# An antibody Fv against ribosomal protein bS20

The binder covers a helical face and adjoining loops of bS20, a small ribosomal subunit protein from a Bacteroidota bacterium. Every structure and outcome here is a model's prediction, not an experimental finding.

Target sequence: MAAPTKKKKKTARSKSALKRQRQIERRRARNLVWKAKLRQALRALRKETDPTKLPQLLRAAHSIIDRVARRNIIHRNKAARYKSRLAHWVAQRLANRSA

Starting Fv: VH: QVQLQQSGPGLVKPSGTLSLTCAVSGASINGFSWWSWVRQSPGRGLEWIGGISYKGNTKYSPSLKSRVTMSVDQPKNQFSLHLTSVTAADTAVYYCARIPGKTDYWGQGTLVTVSS VL: DIQLTQSPSSLSVSVGDRVTITCRASQAIYRLLAWYQQKPGKAPKLLLYAADIFGSGVPSRFSGSGSGTDFTLTISSLQPEDFATYYCQHFLYPGFFGGGTKVEIK

Computed backbone of the complex, before any changes:
């Protein structure tokens, strides 16, 4: 009487399906953590009022994007697009007080 | 229309201090994030000296960082450049500017000669 | 620090020629590059912002291309008023300039 009551009958396909489901869930959780780290880096850039700190914060955000892409959490084309848009946004901030 | 008007002496003795001021009219200095100083030695290219944010935070060219300071005077709507321990190598036309941006604004330029 | 290498350093050209000037960055600067024109005795004037966005009043014969590290300024048909020195500048802070390209009439 040690096993949970909703235990499925063990078969090769059923055991393989459960392993695949756990892998999917771990990957989704990891992706959410890294996506949250990226959002935090973007928020730090948006809230920064000292233009002299923007290049450093941009490099930090670009590093996170590259890591996320190397781990296949986002596609490399999406990563390239994010880095380019972020750099353009920083350039506008350096030129104007409010974007 | 935004205009940048430079002032300051055009002759500085070696080891002295070069001081220039840029007066901004037609806009508040707070209307832009960043203000720059650029220089150009006779017959040579443009060199970025540094810049100052509307809040007074600065970033300087690494080669000049030890000798340069910049400041903003918000009540007077002006920003200034000071370069200490000058030598003949500092002889140049000095520009204040609002760059980078889709619209650039430049001062008229000031030739500063460092001569004994 | 991000260095900009402009080439050529000078050109001798005729009115009507297609002129191509290049600017290469030592590191990725994405599209954060501006082109300036400077005539003798005058302050520089912005031609192109963010590699290919026209500055105010810039004639359509000027065009820009590139991203990342390799950038080009093109004058499709040189006019007499285009005799000047051209500079690139990156603004992935701090804002260094290229060495310049002097365009002279042959």
């Amino acid at each position: 009487m040690a096993a949970p009551t909703k235990k499925k009958k063990k078969t090769a396909r059923s055991k393989s399906a459960l392993k695949r489901q756990r892998q999917i869930e771990r990957r989704r959780a990891r992706n959410l953590v890294w996506k949250a780290k990226l959002r935090q880096a973007l928020r730090a850039l948006r809230k920064e009022t000292d233009p002299t700190k923007l290049p450093q914060l941009l490099r930090a955000a670009h590093s996170i994007i590259d890591r996320v892409a190397r781990r296949n959490i986002i596609h490399r084309n999406k990563a390239a697009r994010y880095k380019s848009r972020l750099a353009h946004w920083v350039a506008q901030r350096l030129a104007n007080r409010s974007a | 229309q935004v205009q940048l008007q430079q002032s300051g002496p055009g002759l500085v003795k070696p080891s002295g201090t070069l001081s220039l001021t840029c007066a901004v009219s037609g806009a508040s200095i707070n209307g832009f994030s960043w203000w720059s100083w650029v220089r150009q030695s006779p017959g040579r290219g443009l060199e970025w000296i540094g810049g100052i944010s509307y809040k007074g935070n600065t970033k300087y060219s690494p080669s000049l960082k030890s000798r340069v300071t910049m400041s903003v005077d918000q009540p007077k709507n002006q920003f200034s450049l000071h370069l200490t321990s000058v030598t003949a190598a500092d002889t140049a036309v000095y520009y204040c500017a609002r760059i980078p941006g889709k619209t650039d604004y430049w001062g008229q330029g000031t030739l500063v000669t460092v001569s004994s | 620090d991000i260095q900009l290498t402009q080439s050529p350093s000078s050109l001798s050209v005729s009115v009507g020629d297609r002129v191509t000037i290049t600017c290469r960055a030592s590191q990725a600067i994405y599209r954060l590059l501006a082109w300036y024109q400077q005539k003798p005795g005058k302050a520089p004037k912005l031609l192109l912002y963010a590699a290919d966005i026209f500055g105010s009043g810039v004639p359509s014969r000027f065009s820009g291309s590139g991203s990342g590290t390799d950038f080009t300024l093109t004058i499709s048909s040189l006019q007499p008023e285009d005799f000047a020195t051209y500079y690139c500048q990156h603004f992935l802070y701090p804002g260094f300039f290229g060495g310049g390209t002097k365009v002279e009439i042959k």

Numbering runs sequentially along each chain, without an antibody numbering scheme. Each design is compared with the reference, the best design so far, which is initially the starting Fv.

## The heavy chain around target Pro51

Heavy-chain Ser33 grazes target Pro51 and Arg97, while heavy-chain Pro100 has no steady contact. Does predicted binding survive swapping serine 33 to glycine and proline 100 to leucine?

No, it weakens greatly, and no reliable pose emerges. Both swaps could loosen their loops, but this design cannot separate their effects.

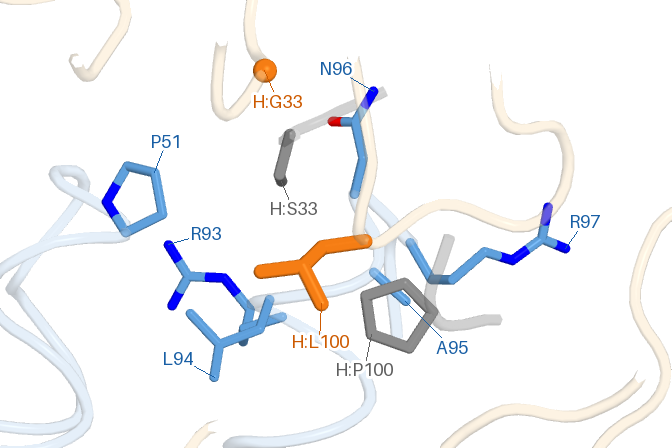
Heavy-chain serine 33 to glycine and proline 100 to leucine near target Pro51, Leu94 and Arg97, with old side chains gray, new ones orange and target residues blue. Dashes in these pictures mark polar contacts in a single prediction; the description keeps to bonds found in a majority of the models.

Is predicted binding lower or higher when heavy-chain serine 33 to glycine is the only swap, removing that light touch on target Pro51 and Arg97?

Much lower, again without a dependable pose. Such faint contacts hardly explain the loss, so glycine's flexibility may be unsettling CDR-H1.

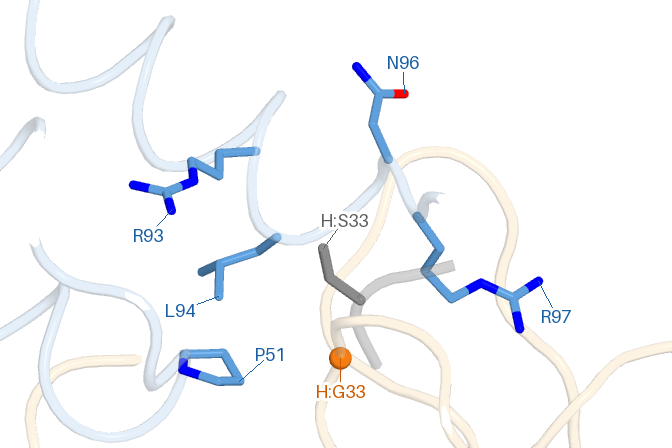
Heavy-chain serine 33 to glycine near target Pro51 and Arg97.

Heavy-chain Phe32 brushes target Asn96 and Arg97, and heavy-chain Trp34 rests against target Pro51 and Thr52. Would passing over phenylalanine 32 to tyrosine with tryptophan 34 to arginine mean missing a better binder?

No, predicted binding declines steeply and the pose is uncertain. Arginine may be unwelcome on this basic target, though the added hydroxyl could also be responsible.

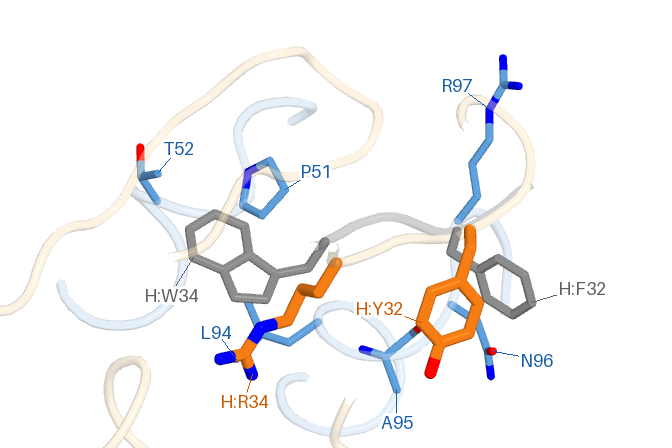
Heavy-chain phenylalanine 32 to tyrosine and tryptophan 34 to arginine, laid onto the earlier pose near target Pro51, Thr52 and Arg97.

Heavy-chain Ser53 sits against target Pro51. Does serine 53 to glycine make the binder less effective?

Yes, it is predicted to be less effective, and the model cannot place it reliably. Even this small side chain may help seat CDR-H2.

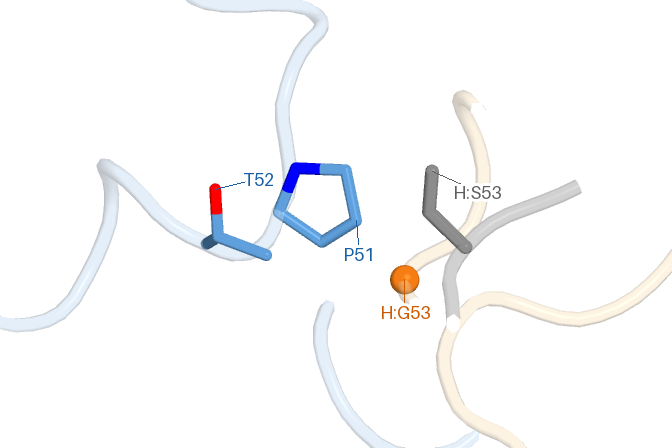
Heavy-chain serine 53 to glycine beside target Pro51 and Thr52.

## Across the helical face and its loops

Light-chain Tyr30 lies against target His62 and Ala87. Should light-chain tyrosine 30 to glycine go into affinity maturation, paired with heavy-chain serine 33 to glycine at the touch on target Pro51 and Arg97?

No, the pair is predicted to undermine binding severely and yields no trustworthy pose. The heavy-chain swap does that alone, so little is learned about the tyrosine.

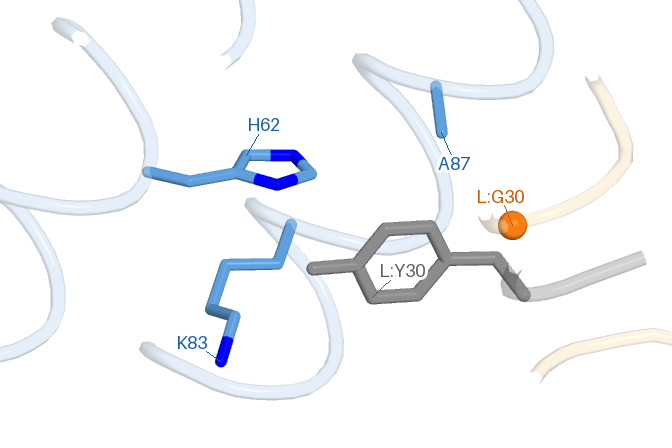
Light-chain tyrosine 30 to glycine near target His62, Lys83 and Ala87.

Heavy-chain Thr103, in CDR-H3, makes no lasting contact with the target. Does predicted binding come through threonine 103 to aspartate intact?

Yes, and it improves greatly, making this design the reference. Asp103 only just reaches target Arg97, but attraction between their opposite charges plausibly helps settle the loop.

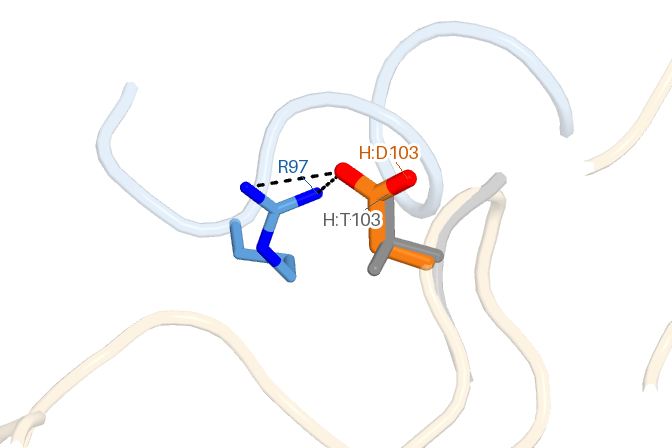
Heavy-chain threonine 103 to aspartate near target Arg97, with the old binder laid onto the new pose.

Light-chain Tyr30 now leans on target His62, Lys83 and Ala87. Is predicted binding lower or higher after tyrosine 30 to serine?

Lower. Serine merely skims those three residues, and light-chain Leu32 shifts from target Ala91 to Leu58. The broad ring probably covers a patch that serine cannot span.

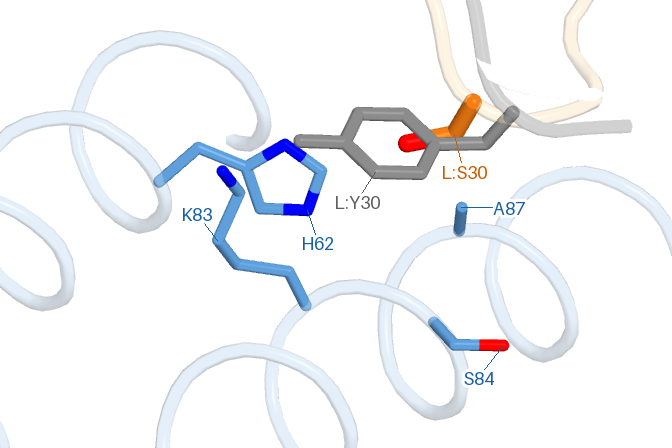
Light-chain tyrosine 30 to serine near target His62, Lys83, Ser84 and Ala87.

Heavy-chain Trp34 hydrogen-bonds to the backbone of target Pro51 and packs against Pro51, Thr52 and Pro55. Light-chain Pro94 has no steady contact. Would dropping heavy-chain tryptophan 34 to methionine with light-chain proline 94 to asparagine mean missing a better binder?

Yes, the pair is predicted to bind better and becomes the reference. Met34 keeps only target Thr52, and Asn94 grazes target Arg59. Heavy-chain Asn57 gains packing on target Lys53 and the heavy-chain Pro100 backbone bonds to target Arg97, while heavy-chain Lys55 leaves target Asp50. The Fv may settle more favorably, but neither swap can be credited alone.

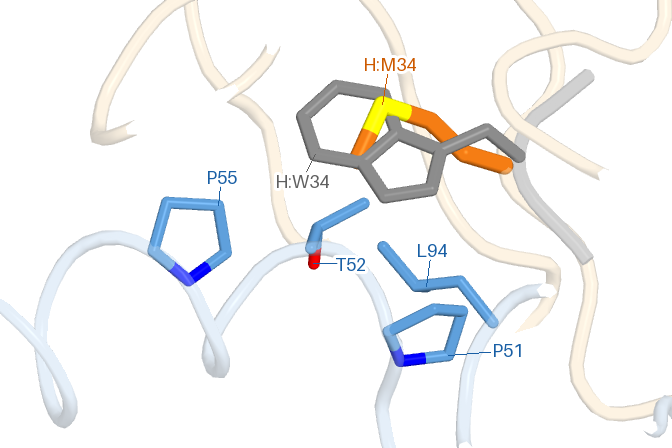
Heavy-chain tryptophan 34 to methionine near target Pro51, Thr52 and Pro55.

Light-chain Phe54, in CDR-L2, has no stable target contact. Does phenylalanine 54 to leucine make the binder less effective?

No, it is predicted to be about equally effective, and the reference stands. Leucine makes no steady contact either, which probably explains the indifference.

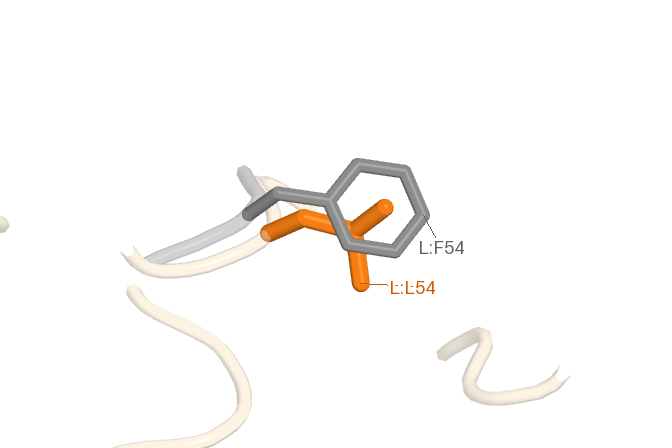
Light-chain phenylalanine 54 to leucine, with no target residue close enough to draw.

Heavy-chain Asn30, in CDR-H1, also lacks a steady contact. Should asparagine 30 to serine go into affinity maturation?

It is optional, since predicted binding seems unaffected, and it is not carried forward. One small polar residue replaces another, still clear of the target.

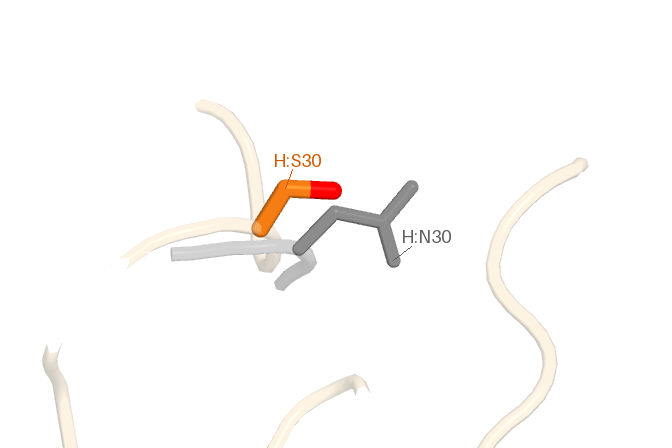
Heavy-chain asparagine 30 to serine, with no target residue close enough to draw.

## CDR-H3 near target Arg97

The backbone of heavy-chain Pro100 hydrogen-bonds to target Arg97. Does predicted binding survive proline 100 to glutamine intact?

No, it weakens sharply. Glutamine instead packs against target Leu94 and bonds to its backbone. Light-chain Tyr30 gains a bond to target His62, but light-chain Tyr49 loses its hold on target Ala91 and Ala95. Proline's rigid ring may shape CDR-H3 so that both chains sit well.

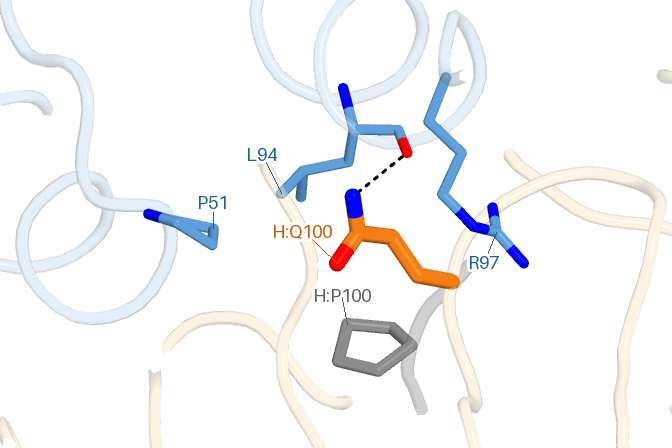
Heavy-chain proline 100 to glutamine near target Pro51, Leu94 and Arg97.

In this reference, heavy-chain Ser33 still grazes target Pro51 and Arg97, and the heavy-chain Pro100 backbone bonds to that arginine. Is predicted binding lower or higher after serine 33 to glycine with proline 100 to leucine?

Far lower. Gly33 just brushes target Pro51, and Leu100 meets target Leu94 without the Arg97 bond. Heavy-chain Phe32 and Asn57 lose their packing on target Asp50. Each position has proved sensitive alone, so both swaps may contribute.

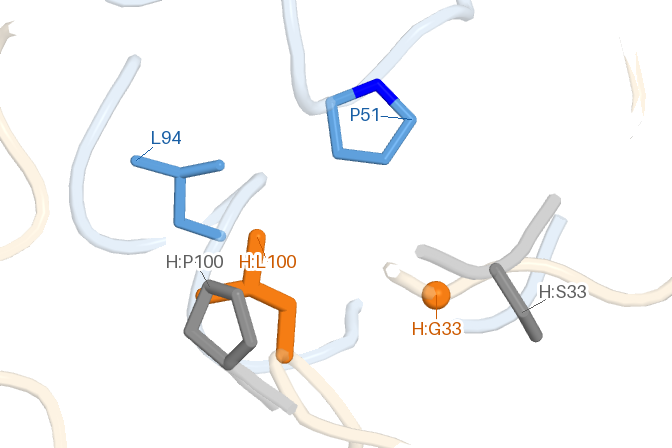
Heavy-chain serine 33 to glycine and proline 100 to leucine near target Pro51 and Leu94, with the old binder laid onto the new pose.

Heavy-chain Ile99 lightly touches target Arg97, and light-chain Arg31 has no steady contact. Would skipping isoleucine 99 to aspartate with arginine 31 to leucine mean missing a better binder?

No, predicted binding falls heavily, with no credible pose. An acid near target Arg97 is evidently no guarantee. Isoleucine may support the loop's shape, but either swap could be at fault.

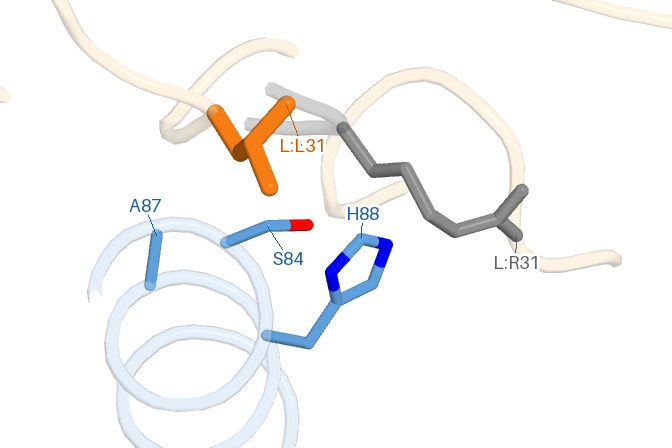
Light-chain arginine 31 to leucine near target Ser84, Ala87 and His88.

## CDR-H2 and neighboring loops

Heavy-chain Ser53 now hydrogen-bonds to target Asp50, while light-chain Tyr30 covers target His62, Lys83, Ser84 and Ala87. Does serine 53 to asparagine with tyrosine 30 to serine make the binder less effective?

Yes, much less by prediction, and the pose is unresolved. The tyrosine swap is already costly alone. Asparagine may also fit poorly where serine bonds, though that is not isolated.

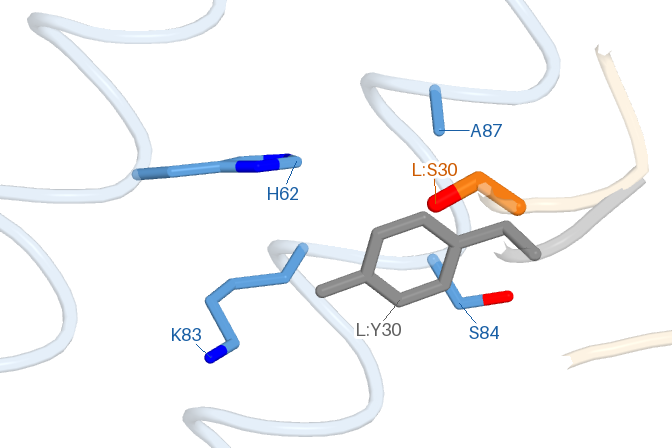
Light-chain tyrosine 30 to serine, laid onto the earlier pose near target His62, Lys83, Ser84 and Ala87.

Heavy-chain Lys59 lies close to target Arg59, and both are positively charged. Should lysine 59 to asparagine go into affinity maturation?

Yes, it is predicted to boost binding, and this design becomes the reference. Asparagine skims target Thr52, Pro55 and Gln56. Heavy-chain Phe32 trades target Asp50 for Ser98 and Ala99, light-chain Tyr93 gains packing on target His62, and light-chain Phe91 leaves target Leu94. Relief of charge repulsion is the likeliest reason for the gain.

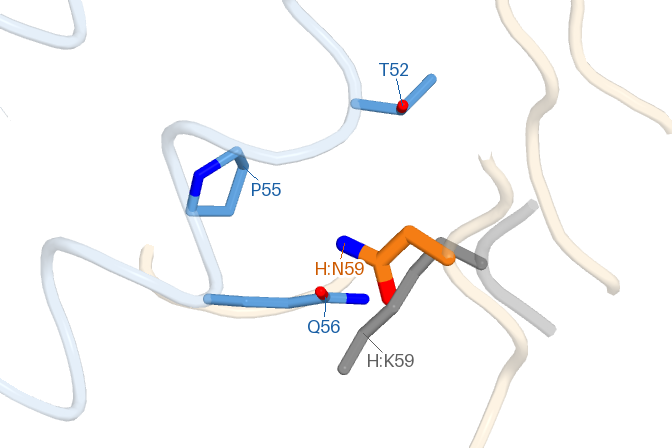
Heavy-chain lysine 59 to asparagine near target Thr52, Pro55 and Gln56.

Light-chain Leu92 makes glancing contact with target Pro55, Leu58 and Ala87. Does predicted binding survive leucine 92 to proline intact?

No, it weakens. Proline packs against target Leu94, and light-chain Tyr30 and Tyr49 gain bonds to target Lys83 and Gln92, respectively. However, light-chain Leu32 and Tyr49 lose contacts with target Ala91, and light-chain Tyr93 loses its bond to target His62. Proline probably reshapes CDR-L3 and shifts the chain along the helices.

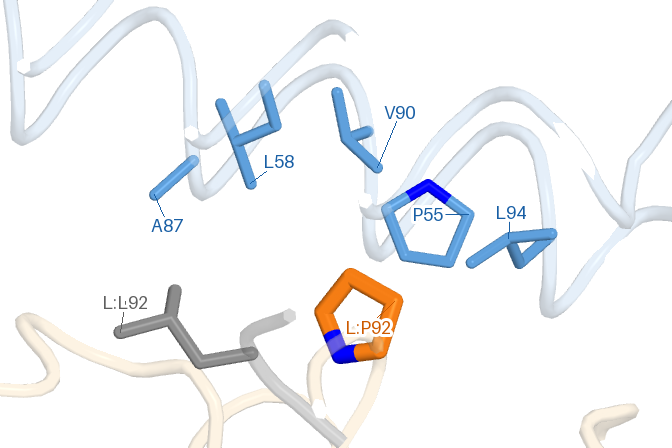
Light-chain leucine 92 to proline near target Pro55, Leu58, Ala87 and Leu94.

Light-chain Phe54 remains without a steady contact. On this reference, is predicted binding lower or higher after phenylalanine 54 to leucine?

Neither; it is essentially the same. Leucine again stays off the target, and the swap is not kept.

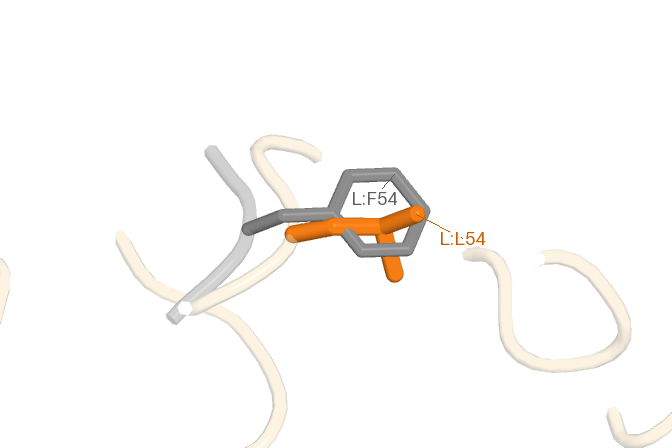
Light-chain phenylalanine 54 to leucine, with no target residue within drawing range.

Heavy-chain Asn30 likewise has no lasting contact here. Would leaving out asparagine 30 to serine mean missing a better binder?

No, it is predicted to bind about the same, so the reference stays. Serine gains no contact, and heavy-chain Lys102 loses its packing on target Ala95 at no evident cost.

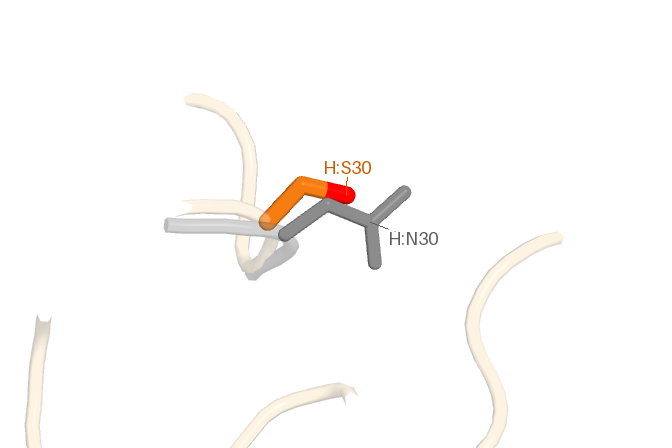
Heavy-chain asparagine 30 to serine, with no target residue within drawing range.

## What the target wants

The best design carries heavy-chain tryptophan 34 to methionine, lysine 59 to asparagine and threonine 103 to aspartate, plus light-chain proline 94 to asparagine. It is predicted to bind far better than the start, with a confidently modelled interface.

Final Fv: VH: QVQLQQSGPGLVKPSGTLSLTCAVSGASINGFSMWSWVRQSPGRGLEWIGGISYKGNTNYSPSLKSRVTMSVDQPKNQFSLHLTSVTAADTAVYYCARIPGKDDYWGQGTLVTVSS VL: DIQLTQSPSSLSVSVGDRVTITCRASQAIYRLLAWYQQKPGKAPKLLLYAADIFGSGVPSRFSGSGSGTDFTLTISSLQPEDFATYYCQHFLYNGFFGGGTKVEIK

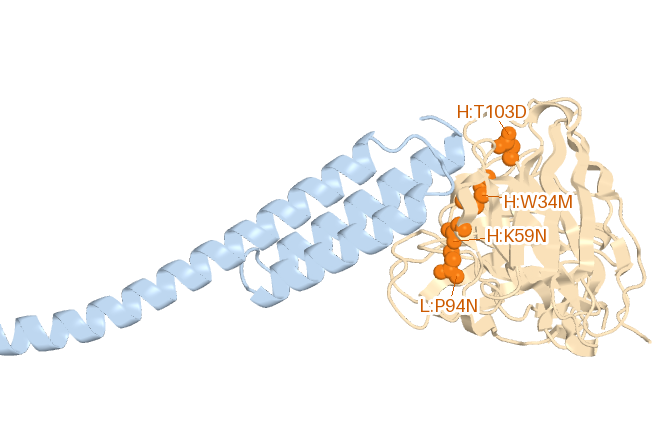
The whole final complex, with the target pale blue, the binder pale orange and side chains that differ from the start as orange spheres.

The predictions favor charge matched to this basic surface. On the heavy chain, that means neutral asparagine at 59, near target Arg59, and aspartate at 103, which forms a salt bridge with target Arg97 in the final model. They also favor proline at 100, against target Leu94, and serine at 33 and 53. Heavy-chain Ser53, Lys55 and Asn57 supply hydrogen bonds to the target loop at Thr49 and Asp50. Heavy-chain Phe32 packs broadly across target Pro51, Leu94 and Arg97, while methionine suffices at 34 alongside light-chain Asn94.

On the light chain, the predictions favor a large ring at 30, over target His62, Lys83 and Ala87, and leucine at 92. Light-chain Leu32, Tyr49 and Tyr93 also line the helices, though none is swapped here. Heavy-chain 30 and light-chain 54 tolerate the conservative swaps tried.

The predictions argue against glycine at heavy-chain 33 or 53, replacing heavy-chain Pro100, shrinking light-chain Tyr30, putting proline at light-chain 92, and leaving a positive charge facing target Arg59.